A site that mixes hydrophobic and charged side chains poses a double problem: a binder has to cover nonpolar surface while leaving each nearby charge either a partner or access to water. The target here, a type II toxin-antitoxin system RelE/ParE family toxin from Flavobacteriaceae, presented such a site across its helices and strands. The binder was a 124-residue nanobody (VHH), and each candidate was compared with the parent sequence, meaning the best design up to that point. All structures and binding outcomes were computed, not measured.

Target sequence: MSNYRISIEEDAKFDIAEGYDWYSKISEKVSDSFLVQIKKTIEYLEQDPFLFQLIYKNYRQVPVKKFPFVIIYKVETQSVKIYRVFPTKMDPSSKFKILRN

Starting nanobody: EVQLVESGGGVVQPGRSLRLSCAASGFTFSRSSMHWVRQAPGKGLEWIGNIRRSGTTKYNPSLKSLVTISRDDSTNTLYLQMNSLRAEDTAIYYCAKRSIDSILLSDDDYFDYWGKGTLVTVSS

Folding the sequences together gives this model.
């Protein structure tokens, strides 16, 4: 039994929508690719959410391939909660402030 | 909350045209792909087509010559223009959208949000 149930928190949905909107100004193809890479990253988390580094308390992060974003998540009993999707250039102190709130 | 409200249905003679509207609220309409779906009496759901935020459309090949989907982001309104209507086009017409959850977590094409539908009856 290796699959974890994924839930996406409201703030993460907003983050994904913001990124999608940004890339759609370039083209629909780029914005679609962004969603594809998010989906592929989530599929990795379903299989093995422990491969990626703890960053703060119980939060972990995983980079999104081809795009300068990271997914911030926690692992719970047989589930993964996706909390935020941040640009990789975001200052660490800003990430910790957002996660605390 | 997401709300989708279809209007413009009614009784129309064969060969005529009809435009349906879908008023949307509770989400950022301009960022969403929107769909039209119909269900004829005693039949399953039939996908008509979609329109992406860019305005790019895709249609069910069997209906492509009969329908046009458009959107007005300033009024949060989705439209379905139907031409040369036939008795077989009698159906309840729905506008629909997928959530981000459904797009990211499911391989199946299903819609999370639907309107109540508007009935179109093509009858002489």
């Amino acid at each position: 039994m290796s699959n974890y149930r994924i839930s996406i928190e409201e703030d993460a949905k907003f983050d994904i929508a913001e990124g999608y909107d940004w890339y759609s100004k370039i083209s629909e193809k780029v914005s679609d690719s962004f969603l594809v890479q998010i989906k592929k990253t989530i599929e990795y988390l379903e299989q093995d959410p422990f491969l990626f580094q703890l960053i703060y308390k119980n939060y972990r992060q995983v980079p999104v391939k081809k795009f300068p974003f990271v997914i911030i998540y926690k692992v719970e009993t047989q589930s993964v909660k996706i909390y935020r999707v941040f640009p990789t250039k975001m200052d660490p102190s800003s990430k910790f402030k957002i996660l605390r709130n | 909350e997401v709300q989708l409200v279809e209007s413009g249905g009614g009784v129309v003679q064969p060969g005529r045209s009809l435009r349906l509207s879908c008023a949307a609220s509770g989400f950022t309409f301009s960022r969403s792909s929107m769909h039209w779906v119909r269900q004829a009496p005693g039949k399953g759901l039939e996908w008509i087509g979609n329109i992406r935020r860019s305005g790019t459309t895709k249609y069910n090949p069997s209906l492509k010559s009969l329908v046009t989907i458009s959107r007005d982001d300033s009024t949060n309104t989705l439209y379905l223009q139907m031409n040369s209507l036939r008795a077989e086009d009698t159906a309840i017409y729905y506008c629909a959208k997928r959530s981000i959850d459904s797009i990211l977590l499911s391989d199946d094409d299903y819609f999370d949000y639907w309107g109540k539908g508007t009935l179109v009856t093509v009858s002489s």

Numbering is sequential along each chain and does not follow an antibody scheme. Every mutation was in one of the nanobody's binding loops, CDR1, CDR2 or CDR3.

The first candidate combined p.Arg31Lys in CDR1 with p.Asp101Glu in CDR3. Neither original residue had assignable contacts, because the starting nanobody could not be placed reliably on the target. Predicted binding improved, and this became the parent sequence. In the now defined complex, Lys31 lay against target Asp21, while Glu101 packed against target Lys13 and formed a salt bridge with it. Both mutations preserved charge, so reach or shape probably mattered, but their contributions could not be separated.

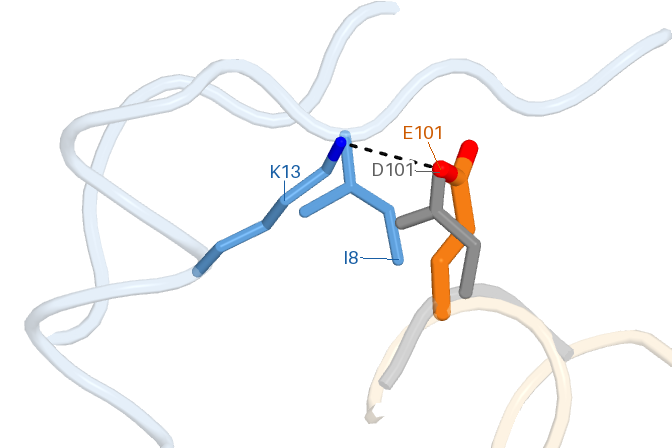
Close-up of p.Asp101Glu, with the old side chain in gray, the new one in orange, and target Ile8 and Lys13 in blue. Here and below, any dashes link polar atoms that lie close in one sampled model; the description keeps to bonds found in a majority of the models.

In CDR2, p.Arg52Lys replaced an arginine that rested against target Glu28 and formed salt bridges with Glu28 and Asp32. Computed binding went down, so arginine stayed. Lysine still touched Glu28 but paired only with Asp32. Its compact amino group was probably less able than arginine's broad guanidinium to span these acids, which sit a helical turn apart.

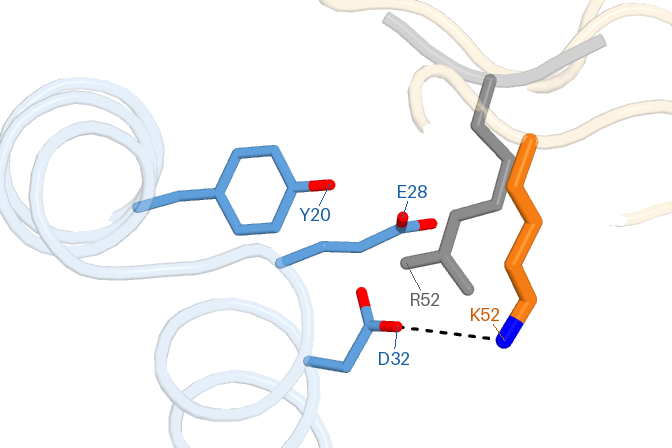
The p.Arg52Lys mutation beside target Tyr20, Glu28 and Asp32.

Next, p.Thr56Arg in CDR2 was paired with p.Ile100Trp in CDR3. Thr56 had only grazed target Glu28, whereas Ile100 had packed against target Lys13, Ile16 and Ala17. The pair was predicted to be strongly deleterious and was dropped. No reliable complex emerged. Tryptophan may have been too bulky against the helix, although the new arginine could also have been responsible.

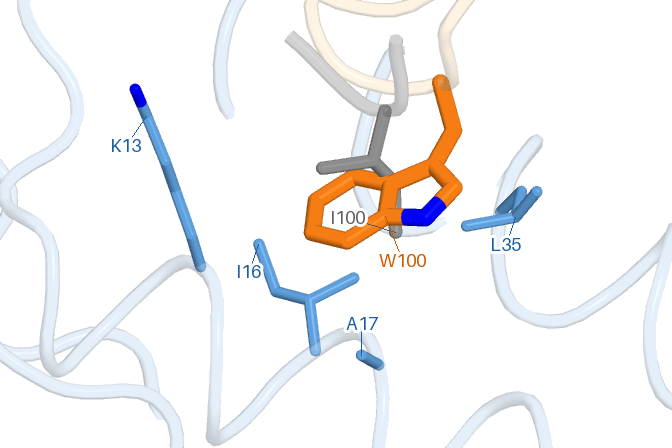
The p.Ile100Trp mutation with target Lys13, Ile16, Ala17 and Leu35.

The mutation p.Glu101Met changed the residue that lay along target Lys13 and paired with its charge. Predicted binding was greatly reduced, and the nanobody's position became uncertain. Methionine is long and flexible like glutamate but uncharged, suggesting that the carboxylate mattered here.

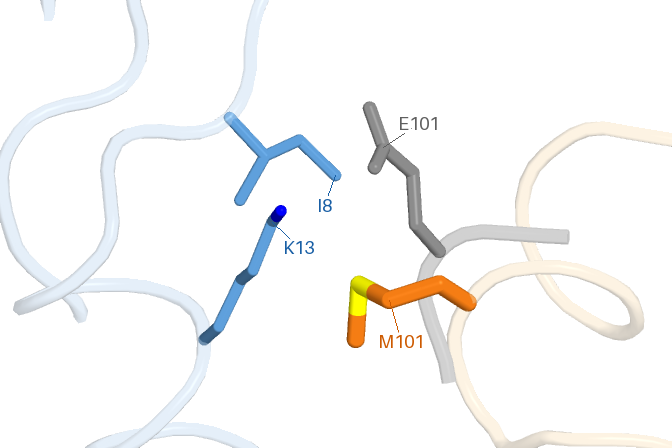
The p.Glu101Met mutation near target Ile8 and Lys13.

With p.Ile100Leu, the side chain touching target Lys13, Ile16 and Ala17 was exchanged for its isomer. This candidate was predicted to bind better and became the parent sequence. Leu100 kept Lys13 and Ile16 but no longer touched Ala17, and binder Leu104 lost its contact with target Ile42. These contacts did not explain the gain, though branching farther from the backbone may have suited the loop.

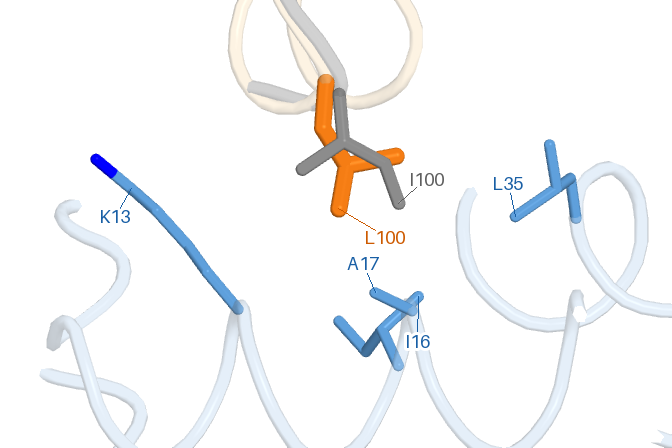
The p.Ile100Leu mutation among target Lys13, Ile16, Ala17 and Leu35.

An aromatic ring was introduced by p.Glu101Tyr, in place of the glutamate salt-bridged to target Lys13. Computed binding fell sharply, leaving no dependable model of the complex. Rings can associate with lysine, but tyrosine apparently could not stand in for a negative charge.

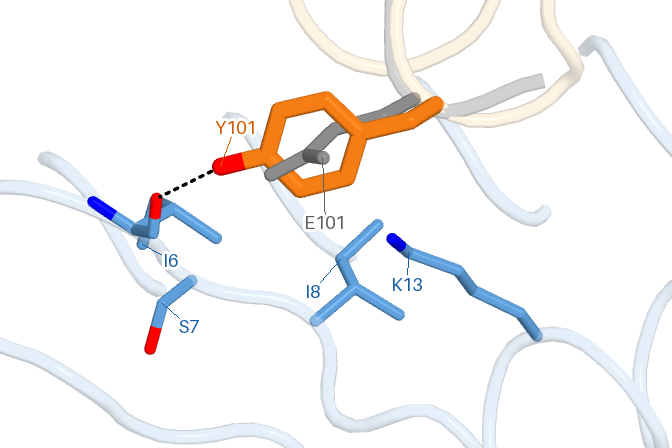
The p.Glu101Tyr mutation with target Ile6, Ser7, Ile8 and Lys13.

The same partner of target Lys13 was replaced in p.Glu101Trp. The candidate was predicted to bind far worse and could not be placed with confidence, so Glu101 remained. Methionine, tyrosine and tryptophan differ in shape but all lack the charge, making loss of the salt bridge the simplest shared explanation.

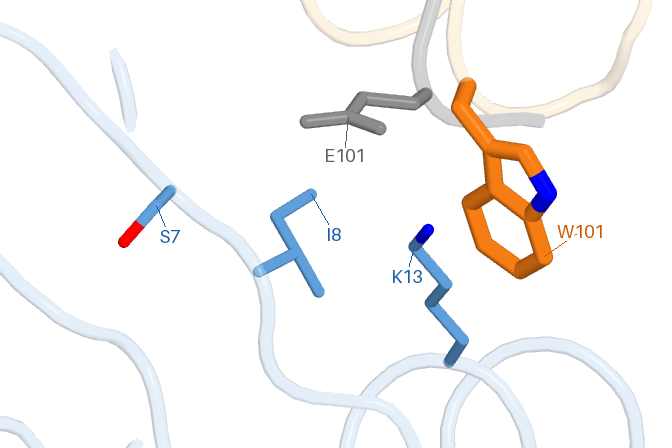
The p.Glu101Trp mutation with target Ser7, Ile8 and Lys13.

In CDR1, p.Ser33Asp altered a serine that had no consistent contact with the target. It was predicted to be beneficial and was carried forward. Aspartate made no consistent contact either, so the interface offered no direct explanation. An effect on the nanobody's own loops was one possibility.

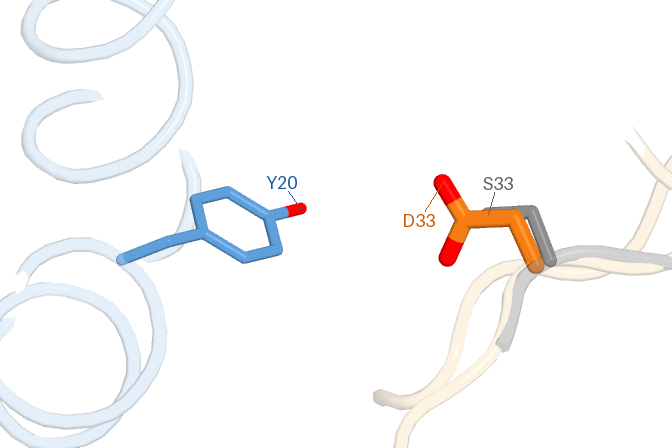
The p.Ser33Asp mutation and target Tyr20.

The CDR3 mutation p.Leu104Phe changed a leucine nestled among target Ile8, Ile16, Ile38 and Lys39. Predicted binding was severely reduced, and no trustworthy arrangement of the chains was found. Phenylalanine is also hydrophobic, so its larger, rigid ring probably fitted poorly where strand and helices meet.

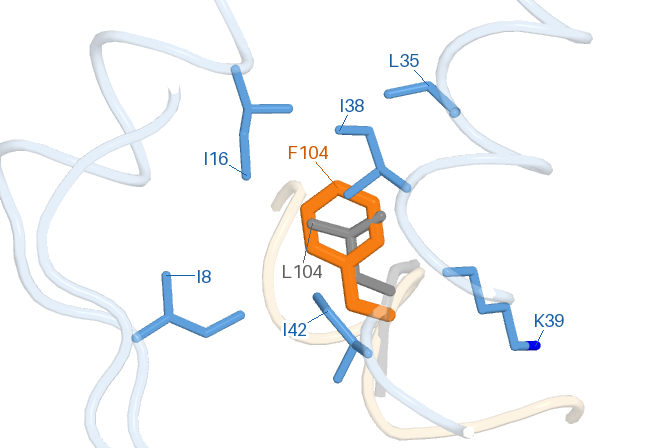
The p.Leu104Phe mutation amid target Ile8, Ile16, Leu35, Ile38, Lys39 and Ile42.

In the same loop, p.Ser102Ala removed the hydroxyl from a residue with no persistent target contact. Computed binding went up, and alanine joined the parent sequence. Ala102 likewise did not engage the target, leaving the gain unexplained by contacts. It may have favored the bound shape of CDR3.

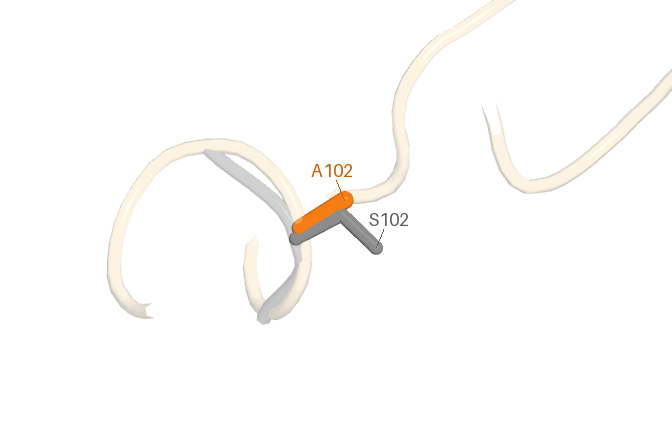
The p.Ser102Ala mutation, with no target residue near enough to draw.

Another candidate joined p.Lys31Asn to p.Leu100Gln. In the parent sequence, Lys31 now formed a salt bridge with target Asp21 as well as touching it, and Leu100 met target Lys13, Ile16 and Leu35. The combination was predicted to be highly deleterious and gave no reliable complex. Removing a charge pair and setting a polar amide against hydrophobic residues were both plausible costs, but neither was tested alone.

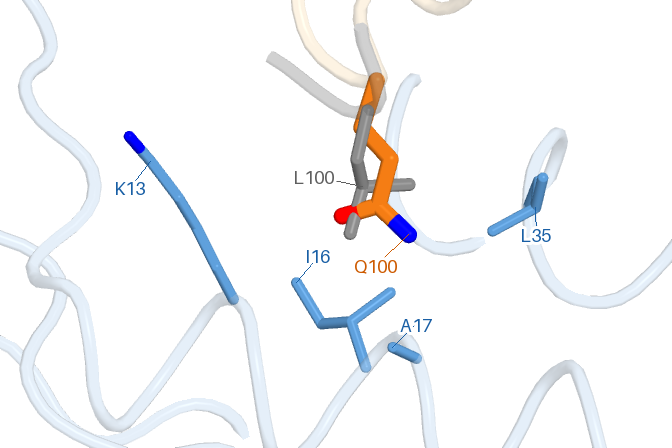
The p.Leu100Gln mutation overlaid on the parent complex, with target Lys13, Ile16, Ala17 and Leu35.

Acidic side chains were introduced by p.Arg52Glu and p.Leu105Asp. Arg52 by then hydrogen-bonded to target Tyr20 besides bridging Glu28 and Asp32, while Leu105 in CDR3 covered target Ile6, Ile8 and Ile42. Computed binding dropped steeply, and new contacts could not be assigned. Glu52 would be expected to repel the target's acids, and Asp105 to pay for burying a charge among isoleucines. Either might have sufficed.

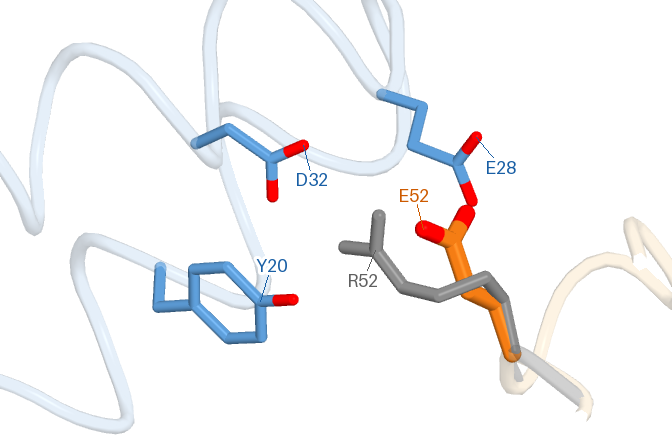
The p.Arg52Glu mutation overlaid on the parent complex, with target Tyr20, Glu28 and Asp32.

The mutations p.Ser54Lys and p.Leu104Gln came together. Ser54 in CDR2 had hydrogen-bonded to target Glu28, and Leu104 had sat against target Ile8, Ile16, Ile38 and Lys39. This candidate was predicted to bind much worse, with no well-defined position on the toxin. Glutamine probably suited the nonpolar surroundings poorly, though losing the serine's hydrogen bond may have contributed.

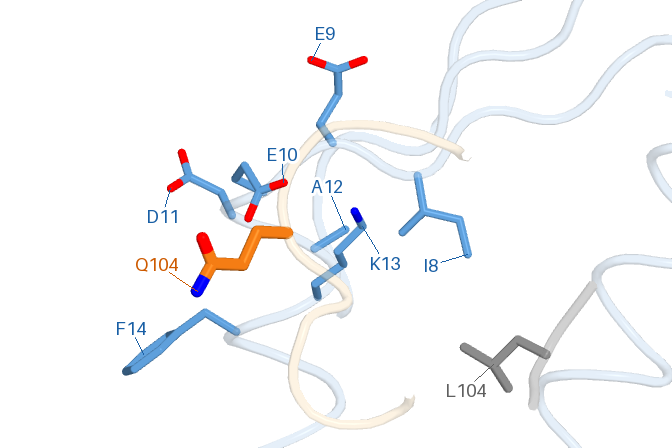
The p.Leu104Gln mutation overlaid on the parent complex, with target residues Ile8 through Phe14.

Isoleucine entered both CDR2 and CDR3 through p.Thr56Ile and p.Leu105Ile. Thr56 had brushed target Glu28, and Leu105 had contacted target Ile6, Ile8 and Ile42. Predicted binding was greatly reduced. Ile56 still only skimmed Glu28, while Ile105 kept Ile6 and Ile8 but lost Ile42. A new salt bridge between binder Asp108 and target Lys39 did not compensate. The lost packing suggested that leucine's shape mattered at 105, although a cost at 56 could not be excluded.

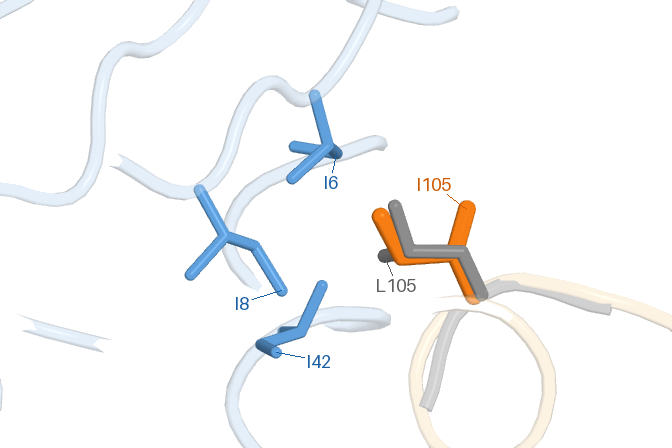
The p.Leu105Ile mutation beside target Ile6, Ile8 and Ile42.

On its own, p.Arg52Gln put a neutral amide in place of the arginine that engaged target Tyr20, Glu28 and Asp32. It was predicted to be strongly deleterious. Gln52 still touched Glu28, but the hydrogen bond and salt bridges were gone. Binder Arg53 gained contact with Glu28 and lost its salt bridge to target Asp21, while binder Asp33 now lay near the like charge of Glu28. Together with the lysine and glutamate variants, this suggested that position 52 needed both positive charge and arginine's geometry.

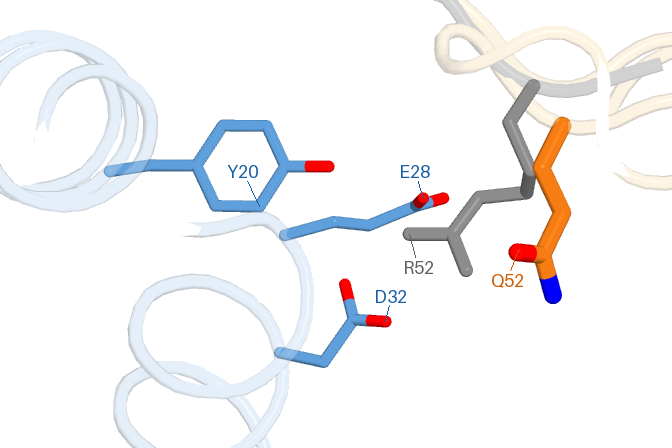
The p.Arg52Gln mutation with target Tyr20, Glu28 and Asp32.

One candidate coupled p.Ser54Arg with p.Asp108His. Ser54 had hydrogen-bonded to target Glu28, and Asp108 in CDR3 had made marginal contact with target Lys39. Computed binding went far down. Arg54 formed a salt bridge with target Asp21 and lay against Ser24 and Lys25, while His108 had no lasting contact. Binder Thr56 now packed against Glu28 and hydrogen-bonded to it. The added contacts did not explain the decline, which could not be assigned to either mutation.

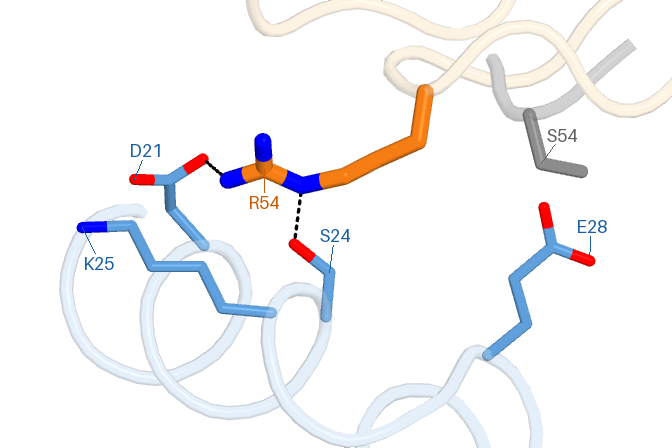
The p.Ser54Arg mutation with target Asp21, Ser24, Lys25 and Glu28.

Aromatic side chains were introduced by p.Asp33Phe and p.Leu105Tyr. Asp33 at this stage lightly touched target Tyr20, and Leu105 rested on target Ile6, Ile8 and Ile42. The candidate was predicted to bind far worse and yielded no dependable complex. Tyrosine may have crowded the isoleucines, or phenylalanine may have undone the benefit of Asp33.

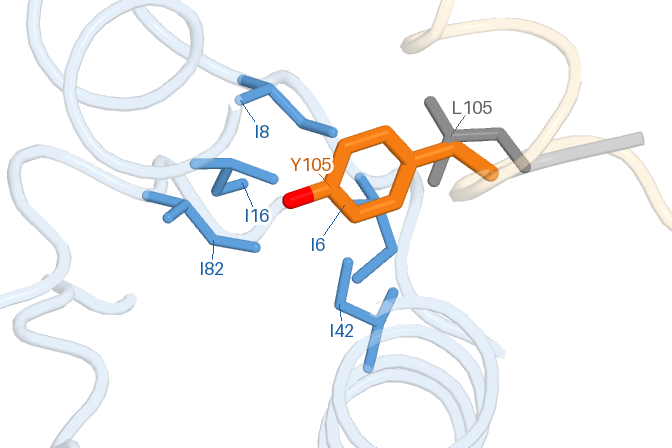
The p.Leu105Tyr mutation overlaid on the parent complex, with target Ile6, Ile8, Ile16, Ile42 and Ile82.

The best design overall carried p.Arg31Lys, p.Ser33Asp, p.Ile100Leu, p.Asp101Glu and p.Ser102Ala. It was predicted to bind far better than the starting nanobody, and its interface was modelled with confidence.

Best sequence: EVQLVESGGGVVQPGRSLRLSCAASGFTFSKSDMHWVRQAPGKGLEWIGNIRRSGTTKYNPSLKSLVTISRDDSTNTLYLQMNSLRAEDTAIYYCAKRSLEAILLSDDDYFDYWGKGTLVTVSS

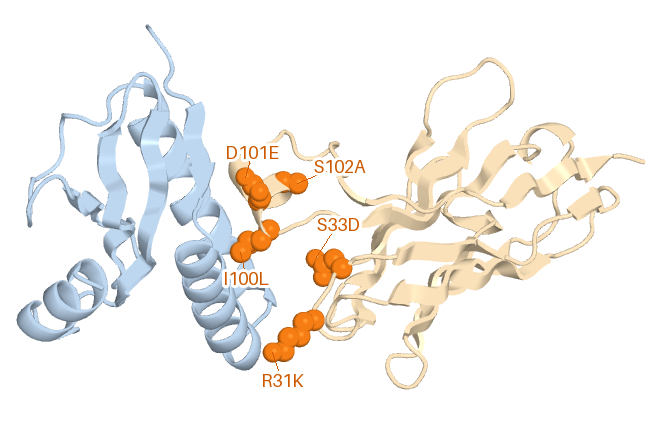
The whole complex, with the target in pale blue, the nanobody in pale orange, and side chains that differ from the start as orange spheres.

The predictions favored aliphatic CDR3 side chains on the target's hydrophobic surface: Leu100 against Ile16 and Leu35, Leu104 against Ile8, Ile16 and Ile38, and Leu105 against Ile6, Ile8 and Ile42. Alongside them, binder Ile103 and Ser106 made backbone hydrogen bonds to target Lys39. They also favored matched charges, most clearly binder Glu101 opposite target Lys13, and binder Arg52 spanning target Glu28 and Asp32 while hydrogen-bonding to Tyr20. Binder Lys31 and Arg53 paired with target Asp21, and the small binder Ser54 hydrogen-bonded to target Glu28, although none of these was varied alone. Asp33 and Ala102 were preferred in the nanobody despite little or no target contact.

The predictions disfavored uncharged replacements for Glu101 and every tested replacement for Arg52, even lysine. They also went against all candidates with aromatic or polar residues at 100, 104 or 105, and the one with isoleucine at 105, though of these only phenylalanine at 104 was tested in isolation. Overall, they favored closely fitting leucines and well-placed charges over added bulk.